# Editing a nanobody against the Lid2 ARID domain

The target is the ARID domain of Lid2 complex component lid2, from Schizosaccharomyces pombe.

Target sequence: YEKNYDYFKKLKAFHESRGLYFYHPPIIGNRPVDFLRLRNAISKFTNSGSSLNNEILHKVIIYLRLEDTKEVRQVLTRCYDRYIKPFERDSS

Starting nanobody, numbered sequentially along the chain: QLQLVESGGGLVQAGGSMRLSCAASGSITYYYMGWHRQAPGKQRELVAAIWVEFTYYDDSVKGRFTISRDNTKNTVYLQMNSLKVEDTAVYYCARQDFLPGGPPYWGQGTQVTVSS

Structure prediction before any mutation:
Amino acid sequence: YEKNYDYFKKLKAFHESRGLYFYHPPIIGNRPVDFLRLRNAISKFTNSGSSLNNEILHKVIIYLRLEDTKEVRQVLTRCYDRYIKPFERDSS
Amino acid sequence: QLQLVESGGGLVQAGGSMRLSCAASGSITYYYMGWHRQAPGKQRELVAAIWVEFTYYDDSVKGRFTISRDNTKNTVYLQMNSLKVEDTAVYYCARQDFLPGGPPYWGQGTQVTVSS
């Protein structure tokens, strides 16, 4: 849990330095999304910097033990494309 | 084994205030701690949550309820102001895992009844 918090802080600092502000992890079905676990789940099924296609997104959803709904797909895609992918691409 | 014990519930008139407490038997520092409520015949709903310094509120309670914590006491609080009859429910403290974690740990609940 400390690793999740540390990752979240780094992610937040990266984006705030670029003018994107967020105050809390996204919530799906009353549960917060762990950005670190989401990043790690995505990396099992695709390379860094790739877009999420529907097939990969389904595999990630099953890995995360979520229901595969339109709302879940939209939130996870936004989390990856908007927050995780720019950060992971730009970190060295 | 984690134990969560709620206290502070009771009967209050509409417009009144009440503070709920949730004492945890273990550390809460990096855990997602939430207050949920369940009215008779309804689904349990997330009301407020705190994760380290970050907070979440359901739209129905924004500006009226405040979640806080004291890590040295492993205790989470819910300050409820401007209470309405529709806030009547059993309030449950929870320690939730982030996705894809396991099910929440729940307290026993404390009844909050708001009379007109």

Every structure and outcome here is a computer prediction, with no experimental confirmation.

## Mutant 1

Problem: Could changing tyrosine 32 to histidine, in CDR1, cost the binder some of its grip?

Solution: No, the predicted grip tightens, and this becomes the current lead. Both rings hydrogen-bond to target His24 and rest against His24 and Pro32, so local contacts do not explain the gain. New backbone hydrogen bonds from the binder's framework to target Asn30 may contribute.

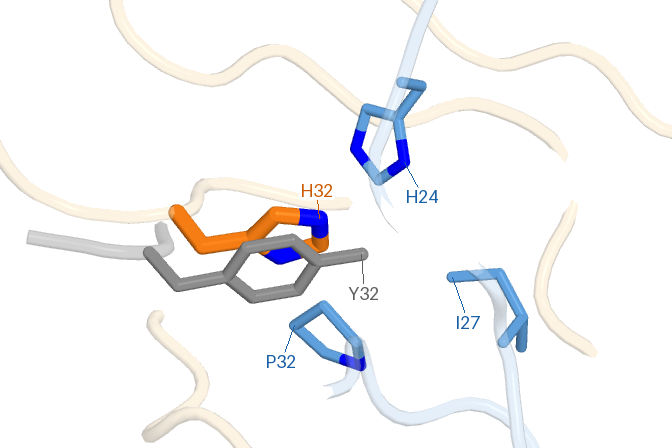
Tyrosine 32 (old side chain, gray) to histidine (new, orange), with target His24, Ile27 and Pro32 (blue). In every panel, a dashed line is a polar contact in that particular model; the description keeps to bonds found in a majority of the models.

## Mutant 2

Problem: If you tried glutamine 96 to arginine in CDR3, what would you anticipate for binding?

Solution: A predicted decline, so the edit is dropped. Arginine keeps glutamine's hydrogen bond to the backbone of target Asn30 and adds contact with Asn30 and Arg31. That brings two positive charges together, and their repulsion probably outweighs the extra packing.

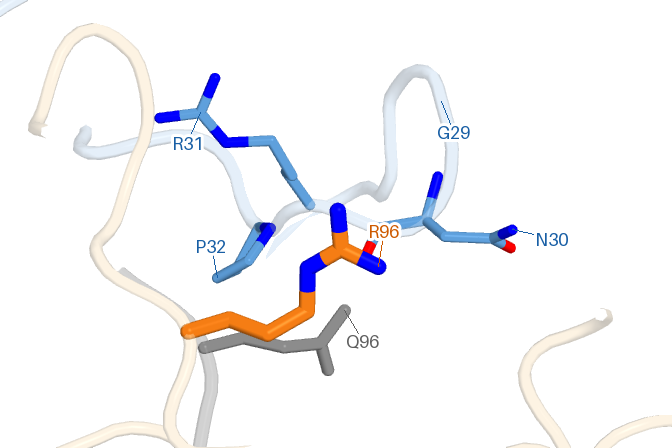
Glutamine 96 to arginine, with target Asn30, Arg31 and Pro32.

## Mutant 3

Problem: With proline 100 changed to glycine in CDR3, does the mutant bind more tightly than the current lead?

Solution: Yes, slightly more tightly in the prediction, and the edit stays. Proline sits against target Arg37, Leu64 and Leu66, which glycine only grazes. Losing the rigid ring may let the loop settle more comfortably.

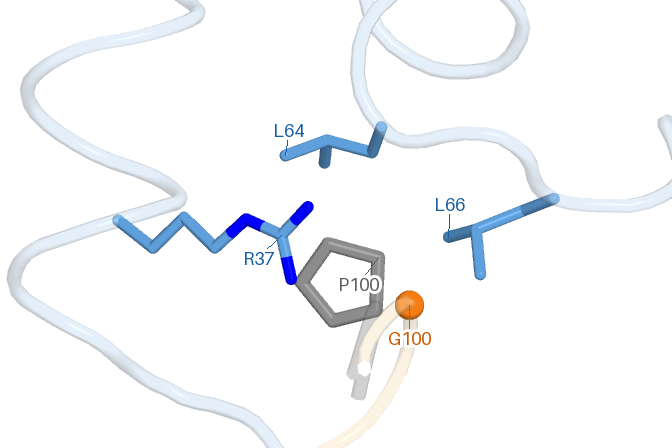
Proline 100 to glycine, with target Arg37, Leu64 and Leu66.

## Mutant 4

Problem: What does changing glycine 101 to glutamate, in CDR3, do to affinity?

Solution: It leaves predicted affinity about the same, so glycine remains. A backbone hydrogen bond to target Arg31 gives way to a salt bridge with target Arg37. The new negative charge also lies near target Asp34, so gains and penalties plausibly cancel.

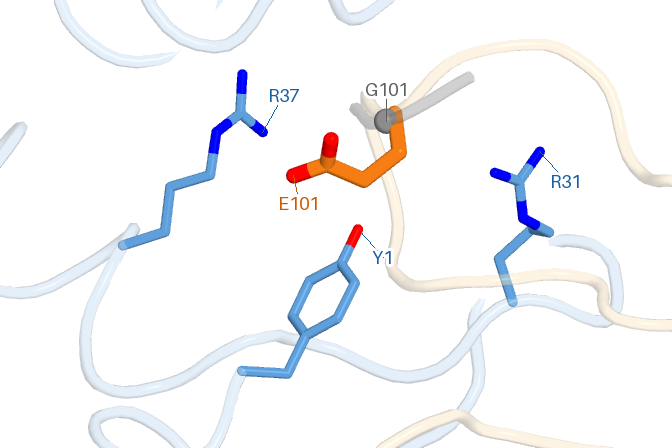
Glycine 101 to glutamate, with target Tyr1, Arg31 and Arg37.

## Mutant 5

Problem: Could returning the binder's histidine 32 to tyrosine loosen its grip?

Solution: No, the modelled grip tightens, and tyrosine is carried forward. The hydrogen bond to target His24 and the packing against His24 and Pro32 persist. The opposite swap helps in Mutant 1, before the binder has Gly100, so context may matter, but the contacts do not explain the reversal.

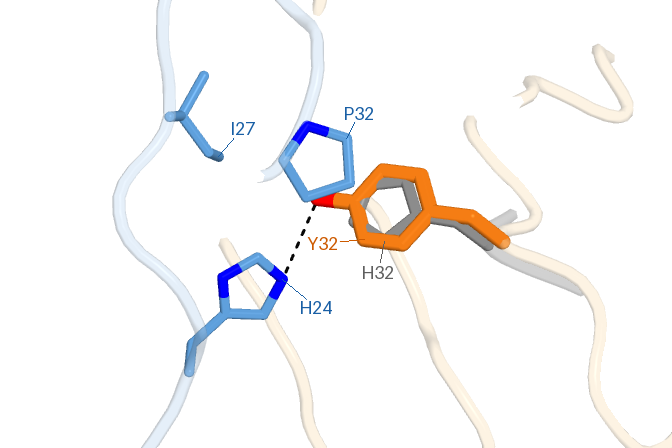
Histidine 32 to tyrosine, with target His24, Ile27 and Pro32.

## Mutant 6

Problem: What would you anticipate from combining glutamine 96 to leucine and leucine 99 to alanine in CDR3?

Solution: A slight improvement in predicted binding, and both edits are kept. Binder Leu96 cannot make glutamine's hydrogen bond and only brushes target Asn30. Binder Ala99 gives up target Ile28, Val33 and Leu66, but still touches Arg31, keeps the backbone-to-backbone hydrogen bond with Pro32 and adds a backbone bond to Arg37. Neither edit can be credited alone.

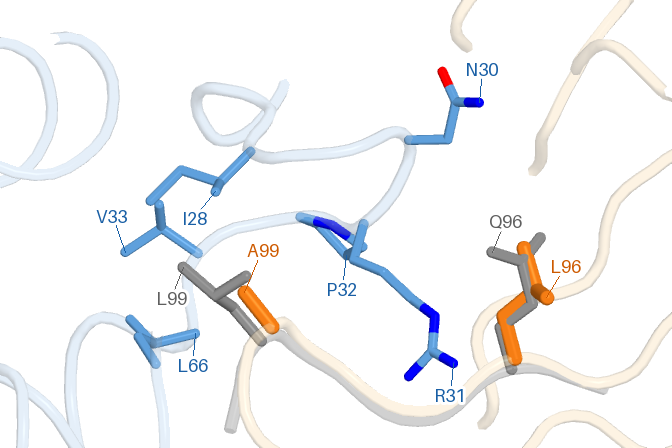
Glutamine 96 to leucine and leucine 99 to alanine, with target Ile28, Asn30, Arg31, Pro32, Val33 and Leu66.

## Mutant 7

Problem: Does changing phenylalanine 98 to tryptophan, in CDR3, give tighter binding than the current lead?

Solution: No, predicted binding is far weaker, and phenylalanine stays. Tryptophan retains contact with target Pro32, Val33 and Asp34 and also reaches Tyr1, Asn4 and Pro25. However, binder Glu53 loses its salt bridge to target Lys9, and binder Ala99 its bond to target Arg37. The larger ring may shift the whole binder.

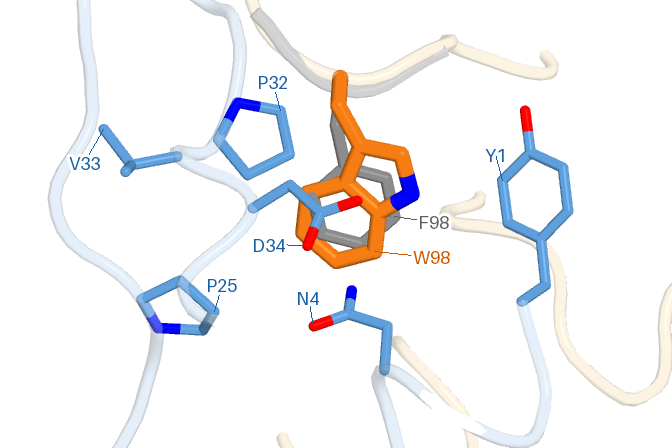
Phenylalanine 98 to tryptophan, with target Tyr1, Asn4, Pro25, Pro32, Val33 and Asp34.

## Mutant 8

Problem: What do the binder edits tyrosine 32 to methionine and leucine 96 to serine together do to affinity?

Solution: They leave computed affinity essentially alone, and neither is adopted. Methionine loses tyrosine's hold on target His24 and only skims Asn30, Arg31 and Pro32. Serine, like leucine, hardly meets the target. New CDR2 contacts with target Phe8, Lys12 and Pro32 may compensate.

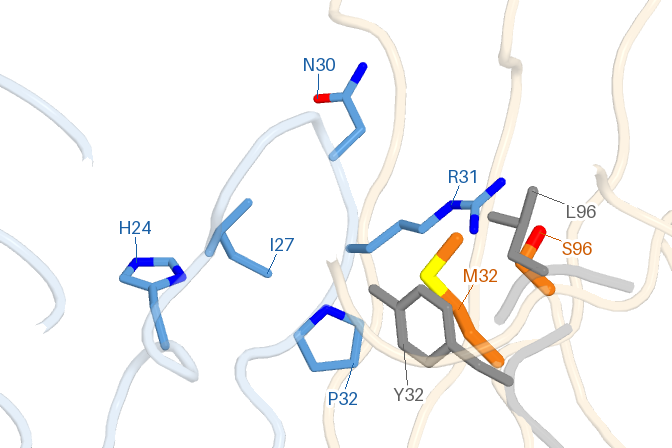
Tyrosine 32 to methionine and leucine 96 to serine, with target His24, Ile27, Asn30, Arg31 and Pro32.

## Mutant 9

Problem: Could changing glycine 100 to threonine, in CDR3, cost the binder some grip?

Solution: Yes, the predicted grip loosens greatly, so glycine is retained. Where glycine makes only faint contact, threonine meets target Leu64 and bonds through its backbone to Arg37. Yet binder Tyr32 loses target His24. A branched side chain may reshape the loop and disturb the fit elsewhere.

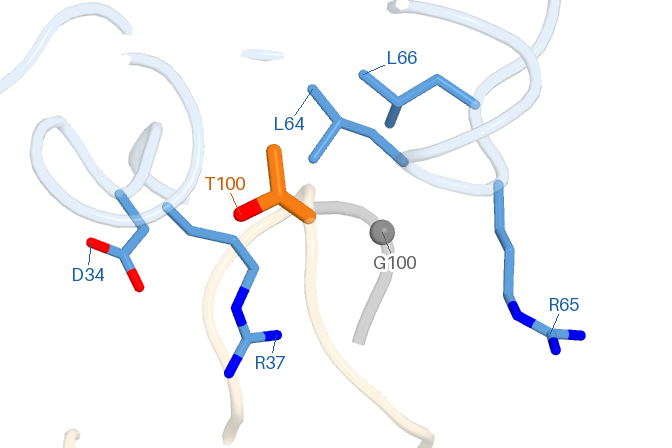
Glycine 100 to threonine, with target Asp34, Arg37, Leu64, Arg65 and Leu66.

## Mutant 10

Problem: If you tried proline 104 to tyrosine in CDR3, what outcome would you expect?

Solution: A decline in modelled binding, and the edit is discarded. Tyrosine leans on target Arg31, which proline scarcely reaches, and the loop gains backbone hydrogen bonds. These contacts do not explain the decline; perhaps proline's rigidity supports the loop.

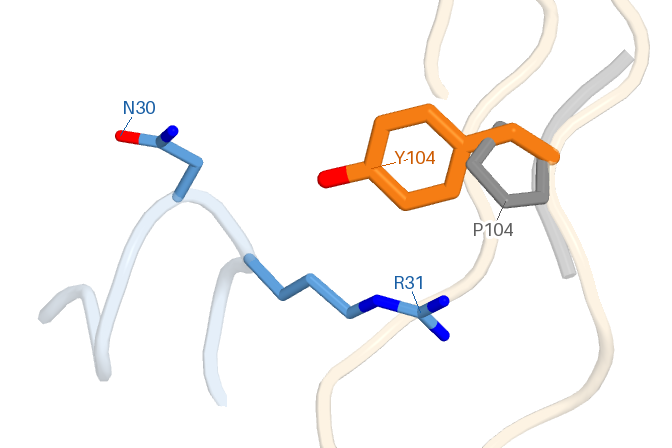
Proline 104 to tyrosine, with target Asn30 and Arg31.

## Mutant 11

Problem: With valine 52 changed to tyrosine in CDR2, does the mutant bind more tightly than the current lead?

Solution: Yes, it is predicted to bind slightly more tightly, and it becomes the current lead. Both side chains lie against target Tyr5. An aromatic ring may offer that residue a broader surface, although binder Tyr30 loses its contacts with target Tyr1, Glu2 and Tyr5.

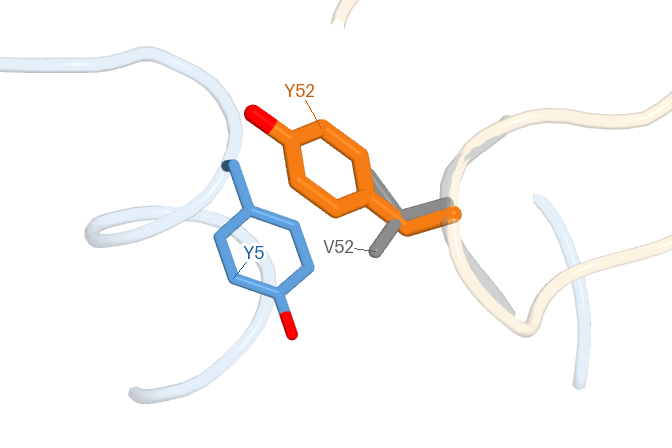
Valine 52 to tyrosine, with target Tyr5.

## Mutant 12

Problem: What happens to affinity with tyrosine 52 to valine in CDR2 plus aspartate 97 to proline in CDR3?

Solution: Predicted affinity hardly moves, so the current lead stands. Valine still meets target Tyr5, and binder Tyr30 regains its contacts. Proline preserves aspartate's hydrogen bond to target Arg31. That bond uses the binder's backbone, which may be why so different a side chain is tolerated.

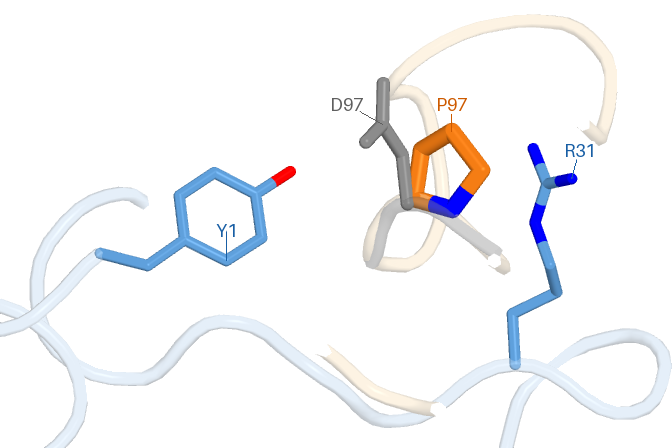
Aspartate 97 to proline, with target Tyr1 and Arg31.

## Mutant 13

Problem: Could pairing tyrosine 32 to phenylalanine with tyrosine 52 to valine in the binder weaken its grip?

Solution: Yes, the computed grip loosens sharply, and neither edit is kept. Lacking the hydroxyl, phenylalanine makes no hydrogen bond to target His24 and retains only Pro32. Valine still contacts target Tyr5, and Mutant 11 puts its cost as slight, which points to phenylalanine. The missing bond is probably only part of the reason, since Mutant 8 tolerates its loss.

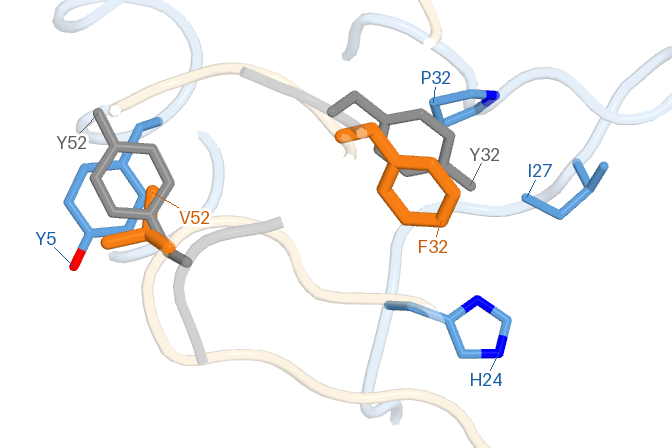
Tyrosine 32 to phenylalanine and tyrosine 52 to valine, with target Tyr5, His24, Ile27 and Pro32.

## Mutant 14

Problem: If you tried glycine 102 to glutamate in CDR3, what would you anticipate?

Solution: Essentially no change in predicted binding, so glycine stays. Either residue bonds to target Arg31 through its backbone, and the added carboxylate appears to find no partner.

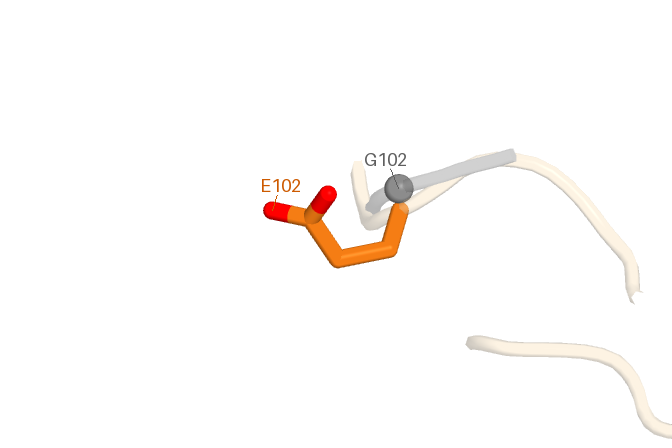
Glycine 102 to glutamate, with no target residue close enough to draw.

## What this target wants from a binder

The best design overall is Mutant 11, predicted to bind far better than the start. It carries valine 52 to tyrosine, glutamine 96 to leucine, leucine 99 to alanine and proline 100 to glycine.

Final sequence: QLQLVESGGGLVQAGGSMRLSCAASGSITYYYMGWHRQAPGKQRELVAAIWYEFTYYDDSVKGRFTISRDNTKNTVYLQMNSLKVEDTAVYYCARLDFAGGGPPYWGQGTQVTVSS

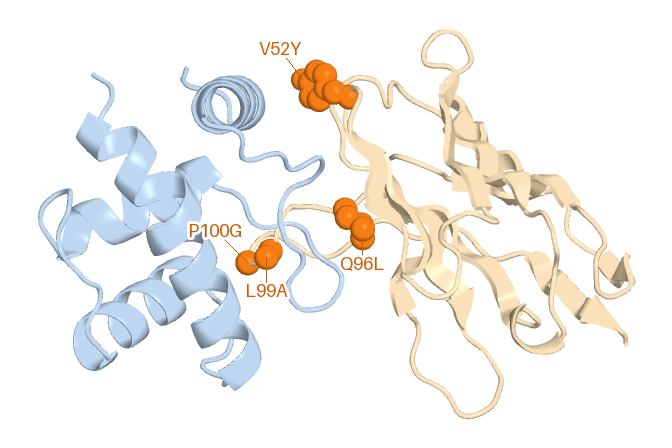
The final complex, with the target pale blue, the binder pale orange and side chains that differ from the start as orange spheres.

The predictions favor an aromatic CDR2. Binder Trp51, Tyr52 and Phe54 cover the target's helical surface around Tyr5 and Phe8, binder Glu53 pairs with target Lys9, and binder Tyr56 rests on target His24 and Ile27. Of these positions, only 52 is tested by an edit. At binder position 32, the favored side chain is a ring that can hydrogen-bond to target His24, though methionine is tolerated alongside Ser96.

In CDR3, the predictions favor Phe98 against target Pro32 to Asp34, Ala99 together with Leu96, glycine at 100 and proline at 104, with the loop's backbone bonding to target Arg31, Pro32 and Arg37. They disfavor a positive charge at binder position 96, phenylalanine at 32, tryptophan at 98, threonine at 100 and tyrosine at 104. The last three all add local contact yet weaken predicted binding, so extra bulk in this loop deserves caution.